# Minibinder mutants against a Bacillaceae thiol specific antioxidant protein

The target was the alkyl hydroperoxide reductase subunit C/thiol specific antioxidant domain-containing protein from Bacillaceae.

Target sequence: MDFSLPQLSTNQTWQLSKEAAGRAVMLTFWTSWCPDSERDLAAKMPLAAHADQNKLQFVTVNVTGREGDVDLQAYLQKRGWDFLVLQDRGTALYDHFNCKGVPTTVLLNNRHEQTAQFGEQAKLPDILAELASLID

Starting binder sequence: SRALDRELRRRLRAIRELVQRIFERLRSPSVTGGEAEADFRRPEEALIEAVLQSVREDMAAKRRRALAQ

The two are predicted to dock like this:
Amino acid sequence: MDFSLPQLSTNQTWQLSKEAAGRAVMLTFWTSWCPDSERDLAAKMPLAAHADQNKLQFVTVNVTGREGDVDLQAYLQKRGWDFLVLQDRGTALYDHFNCKGVPTTVLLNNRHEQTAQFGEQAKLPDILAELASLID
Amino acid sequence: SRALDRELRRRLRAIRELVQRIFERLRSPSVTGGEAEADFRRPEEALIEAVLQSVREDMAAKRRRALAQ
Repeated sequence: MDFSLPQLSTNQTWQLSKEAAGRAVMLTFWTSWCPDSERDLAAKMPLAAHADQNKLQFVTVNVTGREGDVDLQAYLQKRGWDFLVLQDRGTALYDHFNCKGVPTTVLLNNRHEQTAQFGEQAKLPDILAELASLID
Repeated sequence: SRALDRELRRRLRAIRELVQRIFERLRSPSVTGGEAEADFRRPEEALIEAVLQSVREDMAAKRRRALAQ
């Protein structure tokens, strides 16, 4: 599968097949007003900051169509977060994955085939167990 | 309770093994020396702590539901 979305930081287009070629991908869909999204992102930070990007691409998608008036760059800066943020076109990518809320985590293998999806009730150990299976 | 303690300890062992496997697979094999090894230990412990916090919250929620019944 493939998609293209603008990056928050640069407004440059990020394309999955091009930018994450040959890498497994963890996608996290989130909104700034959701406390569960914030906790989920915070818990993933050690992985995002220290994983070898040649093996795993850590990607987040802000569900822009579900945001209100918010300065997302200020939101991230206040938390010291510098991970990749893509801006959804409204809810287009969110809807493509049939997300039922935020946070939602989608795992893609190195051929960018979806291997797992976790909704807002999922627990981090379960997500990590599927990640471990994916990168073995 | 003892059942909850035993479950937590079991989860702790599984979590440590899982996180160690993930970071072993995801670390760059071209990086050598003590500094590189020390750098990977810090994120491993941080991820383990984040996972443990998630487990503690889940167990607290289960305890609250049990008391409400």

All structures were predicted, and all changes in binding were calculated from those structures rather than measured.

## The binder's two helices

The first mutant carried p.Ile22Glu in helix 1, where isoleucine had rested against target Leu128 and Ala132. Predicted binding was weaker, and the starting design remained the incumbent. The mutant could not be placed reliably on the target, probably because this nonpolar patch offered nothing to offset a buried charge.

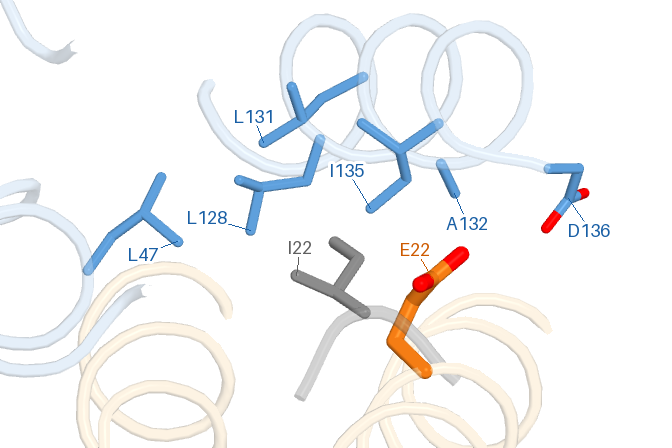
Binder p.Ile22Glu laid onto the earlier pose near target Leu128, Leu131 and Ala132, with the old side chain gray, the new one orange and target residues blue. The close-ups each come from a single predicted structure, whose polar contacts are dashed; the text goes by what most predictions agree on, which may be fewer bonds.

In helix 2, p.Phe40Tyr added a hydroxyl to a ring that only grazed target His50. The mutation was predicted to be neutral and was not kept. Tyrosine made equally marginal contact, which may explain the indifference.

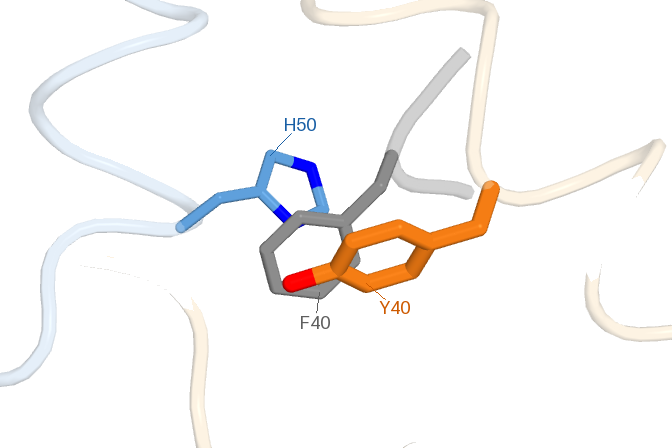
Binder p.Phe40Tyr beside target His50, with the old binder laid onto the new pose.

With p.Phe40Met, the same ring at the edge of target His50 gave way to a flexible chain. Predicted affinity hardly moved, so phenylalanine stayed. Methionine also just brushed the histidine, suggesting that the ring contributed little in this background.

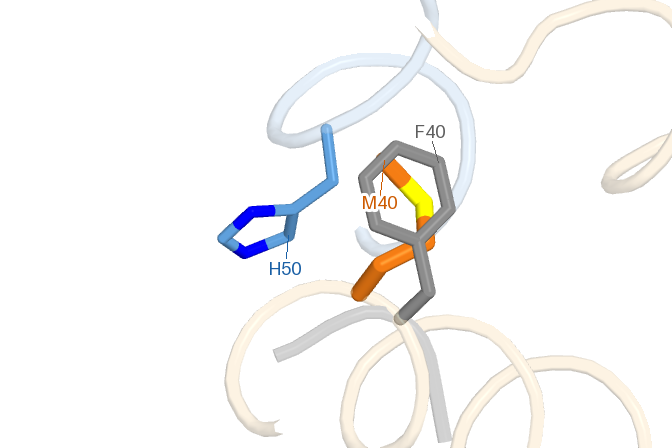
Binder p.Phe40Met beside target His50.

The helix 1 mutation p.Phe23Arg replaced a ring in light contact with target Pro46, Leu47 and His50. The calculation disfavored it, and it was dropped. No dependable pose emerged. The phenylalanine may have filled a nonpolar space, or supported the binder's fold, in a way charged arginine could not.

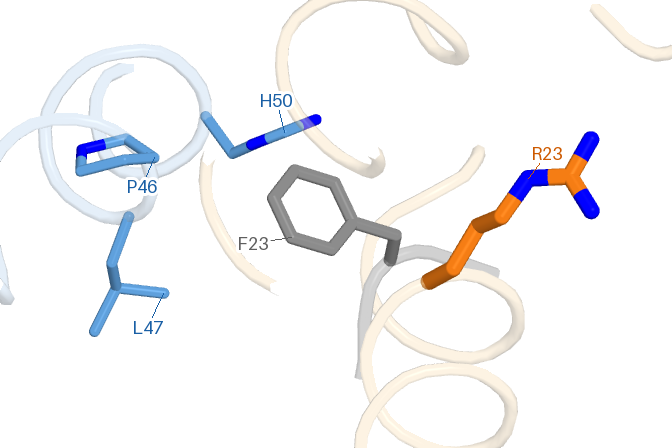
Binder p.Phe23Arg with target Pro46, Leu47 and His50.

In helix 2, p.Asp58Glu lengthened an acid that lay against target Lys123 and formed a salt bridge with it. Predicted binding was essentially unchanged, and aspartate was retained. Glutamate kept the packing without the bridge, while binder Leu26 gained contact with target Lys55. Either the bridge was worth little or the changes offset each other.

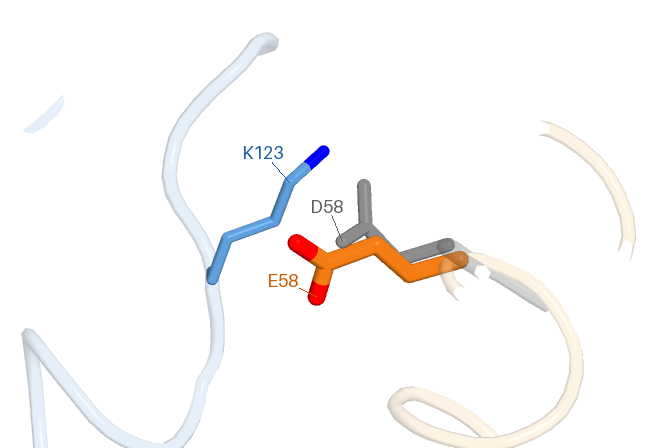
Binder p.Asp58Glu beside target Lys123.

## Helix 1 and the adjoining loop

The mutation p.Leu26His altered a helix 1 residue that nestled among target Ala51, Leu56 and Ile135 and shared a backbone hydrogen bond with target Asp52. This mutant was expected to be a weaker binder and was set aside. Its placement was uncertain, but a polar ring plausibly suited the hydrophobic pocket poorly.

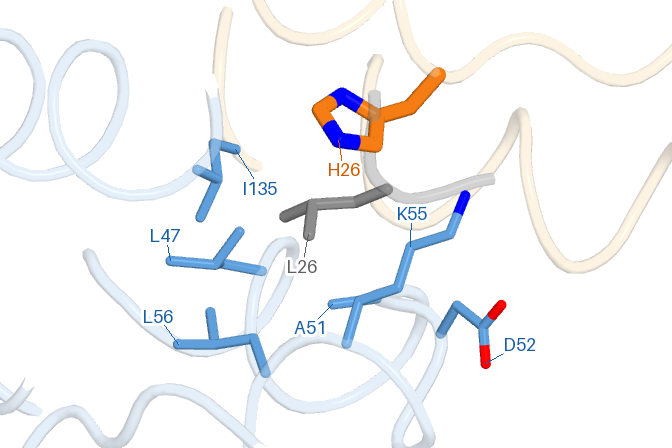
Binder p.Leu26His laid onto the earlier pose near target Ala51, Asp52, Leu56 and Ile135.

Earlier in helix 1, p.Ile15Thr put a smaller, more polar residue where isoleucine had no consistent target contact. Predicted affinity increased, and the mutant became the incumbent. Threonine had no steady partner either, although binder Ser54 now met target Pro125. The helices may have settled differently, but local contacts did not explain the gain.

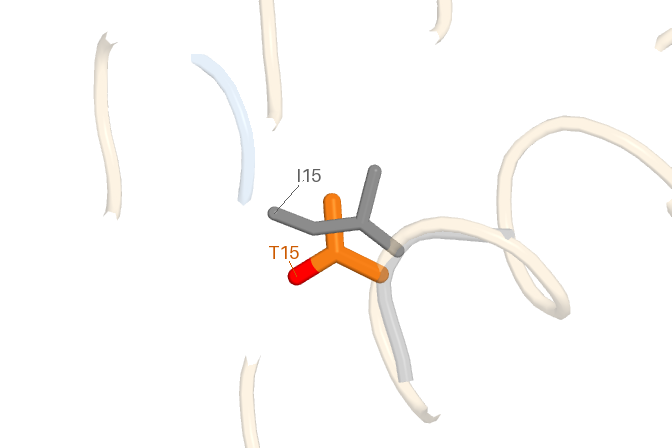
Binder p.Ile15Thr, with no target residue close enough to be drawn.

Next, p.Leu26Val shortened the side chain that reached target Ala51, Leu56 and Ile135. The change was predicted to be deleterious, so leucine stayed. Valine preserved the contact with target Ala51 and the backbone bond to Asp52 but lost Leu56 and Ile135, apparently being too short to span the pocket.

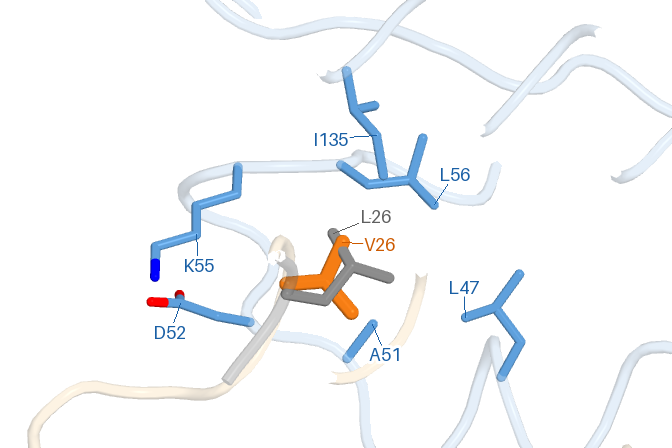
Binder p.Leu26Val with target Ala51, Asp52, Leu56 and Ile135.

In the binder's loop, p.Ser28Pro replaced a serine that skimmed target Asp52. The calculation favored this mutation, and it joined Thr15 in the incumbent. Proline lightly touched target His50, Ala51 and Asp52, while binder Phe23 settled against target Pro46. By restricting the backbone, proline may have steadied the loop and the neighboring helix.

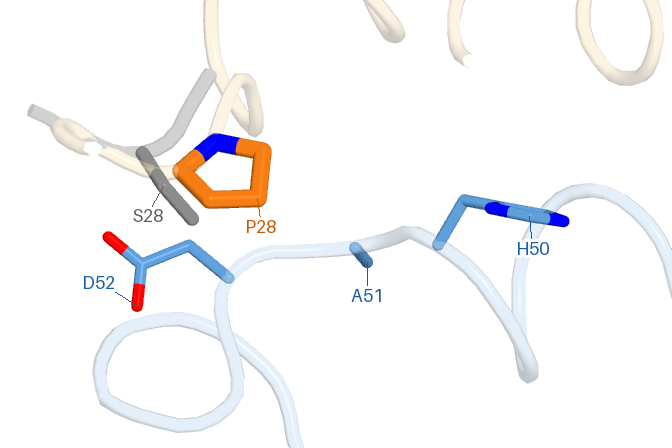
Binder p.Ser28Pro near target His50, Ala51 and Asp52.

## Nonpolar contacts along the helices

The mutation p.Val51Ala trimmed a helix 2 side chain then packed against target Leu124, Pro125 and Leu128. Predicted binding was stronger, and Ala51 was carried forward. Alanine scarcely reached those residues, but binder Thr15 gained contact with target Pro125, while binder Leu47 lost target Pro46. Removing bulk perhaps let the binder sit closer around target Pro125.

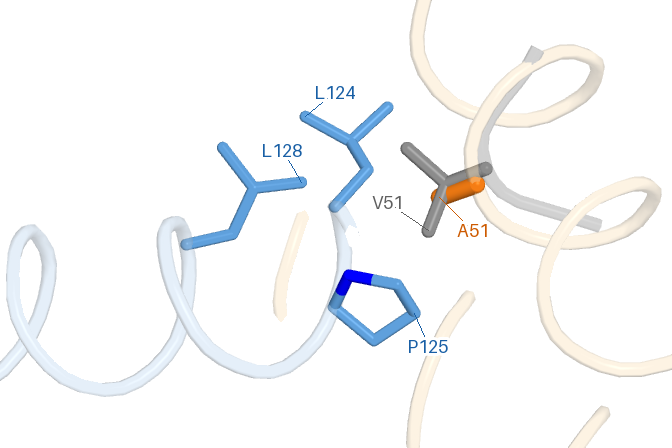
Binder p.Val51Ala facing target Leu124, Pro125 and Leu128.

Back in helix 1, p.Leu26Tyr enlarged the residue that by then touched target Ala51, Lys55, Leu56 and Ile135. Predicted affinity decreased, leaving the incumbent in place. Tyrosine kept the backbone bond and most of the packing but exchanged target Ile135 for Leu131. Taken with histidine and valine, this suggested a pocket matched to leucine's size and nonpolar character.

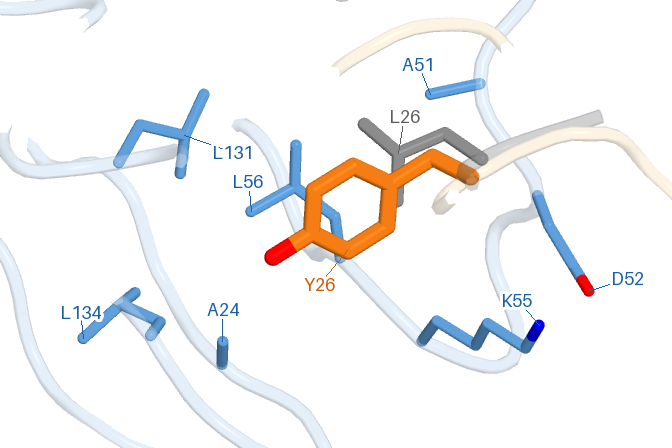
Binder p.Leu26Tyr with target Ala51, Lys55, Leu56 and Leu131.

In helix 2, p.Leu47Met replaced a leucine that leaned on target Leu128. The substitution was predicted to be neutral and was not adopted. Methionine reached target Lys44, Pro46 and Leu47 as well as Leu128, but binder Arg25 lost its salt bridge to target Asp136. The cost of ordering a flexible chain may have offset the broader contact.

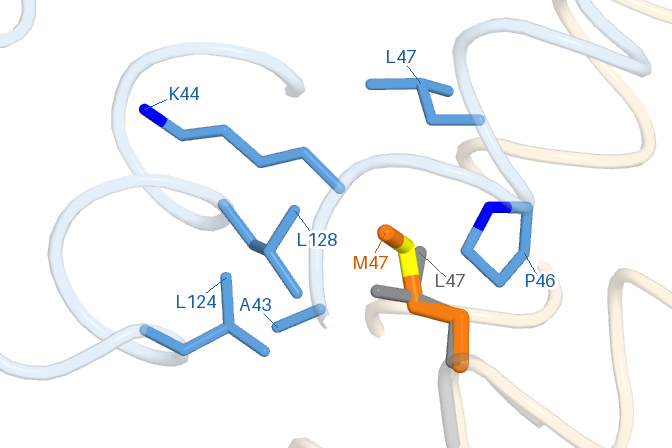
Binder p.Leu47Met among target Lys44, Pro46, Leu47 and Leu128.

At the same site against target Leu128, p.Leu47Lys introduced a positive charge. Predicted binding was far weaker, and the mutant was discarded. It yielded no trustworthy pose. Since the similarly long methionine had been tolerated, charge in nonpolar surroundings was the likelier cause.

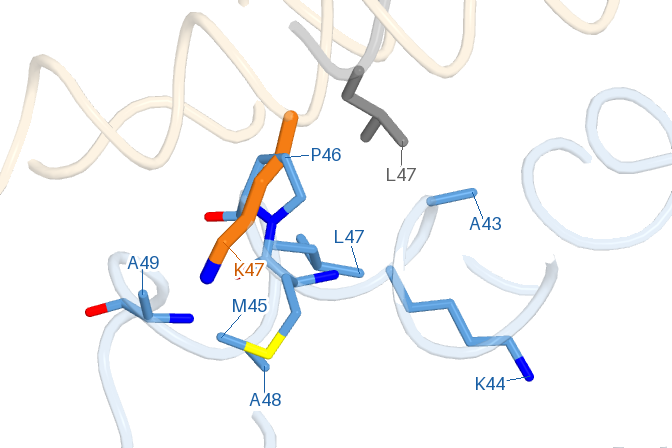
Binder p.Leu47Lys laid onto the earlier pose near target Ala43, Lys44, Pro46 and Leu47.

## Around target His50, Asp52 and Lys55

The mutation p.Phe40Tyr was then made in the incumbent carrying Thr15, Pro28 and Ala51, where phenylalanine still only grazed target His50. This time it was predicted to be beneficial and was kept. Tyrosine now packed against the histidine. The intervening mutations may have positioned the ring to make that contact, though no mutant isolated which of them mattered.

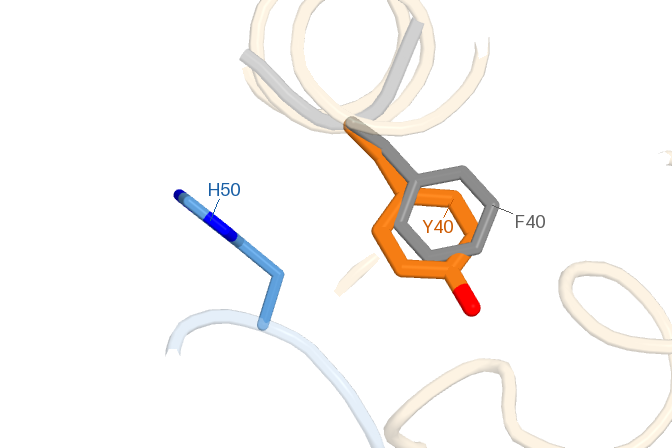
Binder p.Phe40Tyr next to target His50.

In the loop, p.Pro28Trp put a large aromatic residue in place of the proline resting on target Asp52. The calculation disfavored the swap, and proline stayed. Tryptophan held that contact, while binder Leu47 regained target Pro46 and binder Phe23 lost target Leu47. Loop rigidity seemed more useful here than bulk.

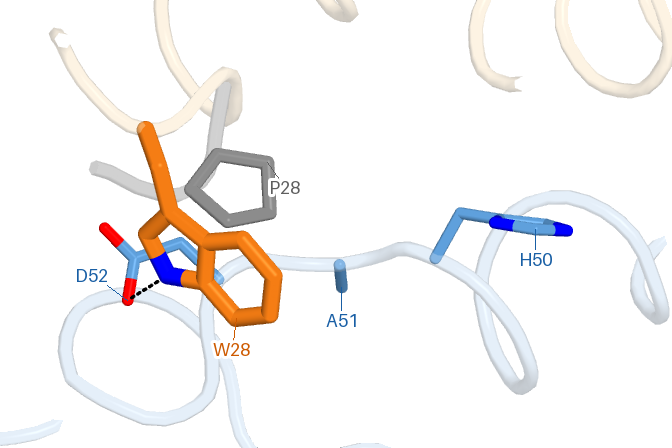
Binder p.Pro28Trp near target His50, Ala51 and Asp52.

In helix 1, p.Arg25Glu reversed the charge of a residue that touched target Ile135 and made a backbone hydrogen bond to target Lys55. Predicted affinity was about the same, so arginine was retained. Glutamate preserved both interactions but sat near the like-charged target Asp136, and binder Phe23 lost contact with target Pro46. Packing and the backbone bond appeared to matter more than charge.

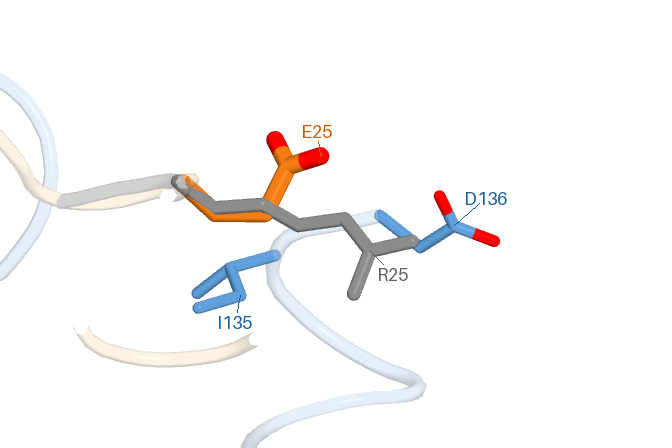
Binder p.Arg25Glu beside target Ile135 and Asp136.

## The whole interface

The best design combined p.Ile15Thr + p.Ser28Pro + p.Phe40Tyr + p.Val51Ala. It was expected to be a far stronger binder than the start, and its interface was predicted with confidence.

Final binder sequence: SRALDRELRRRLRATRELVQRIFERLRPPSVTGGEAEADYRRPEEALIEAALQSVREDMAAKRRRALAQ

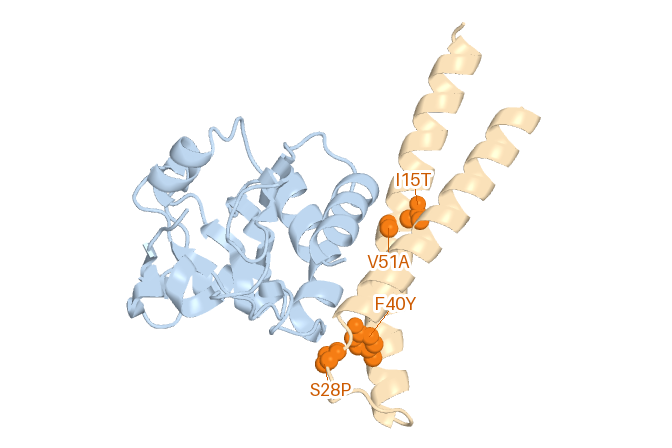
The final complex, with the target pale blue, the binder pale orange and the side chains that differ from the start as orange spheres.

The predictions favored a largely nonpolar binding face. Binder Leu18, Ile22 and Leu47 covered the target helix around Leu128, while binder Phe23, Pro43 and Ala46 covered the region around target Pro46. Binder position 26 did best with leucine, which bridged target Ala51, Leu56 and Ile135 while its backbone bonded to Asp52. Near target Pro125, the calculation preferred smaller binder residues, threonine at 15 and alanine at 51. It also preferred proline at loop position 28 and, once the other changes were present, tyrosine at 40 against target His50.

The predictions argued against glutamate at binder position 22, arginine at 23 and especially lysine at 47, all charges on that nonpolar face. Shorter or aromatic residues at 26 and tryptophan at 28 were also disfavored. Methionine was tolerated at 47, as was glutamate at 25 or 58, suggesting that well-fitted hydrophobic packing counted for more than salt bridges on this target.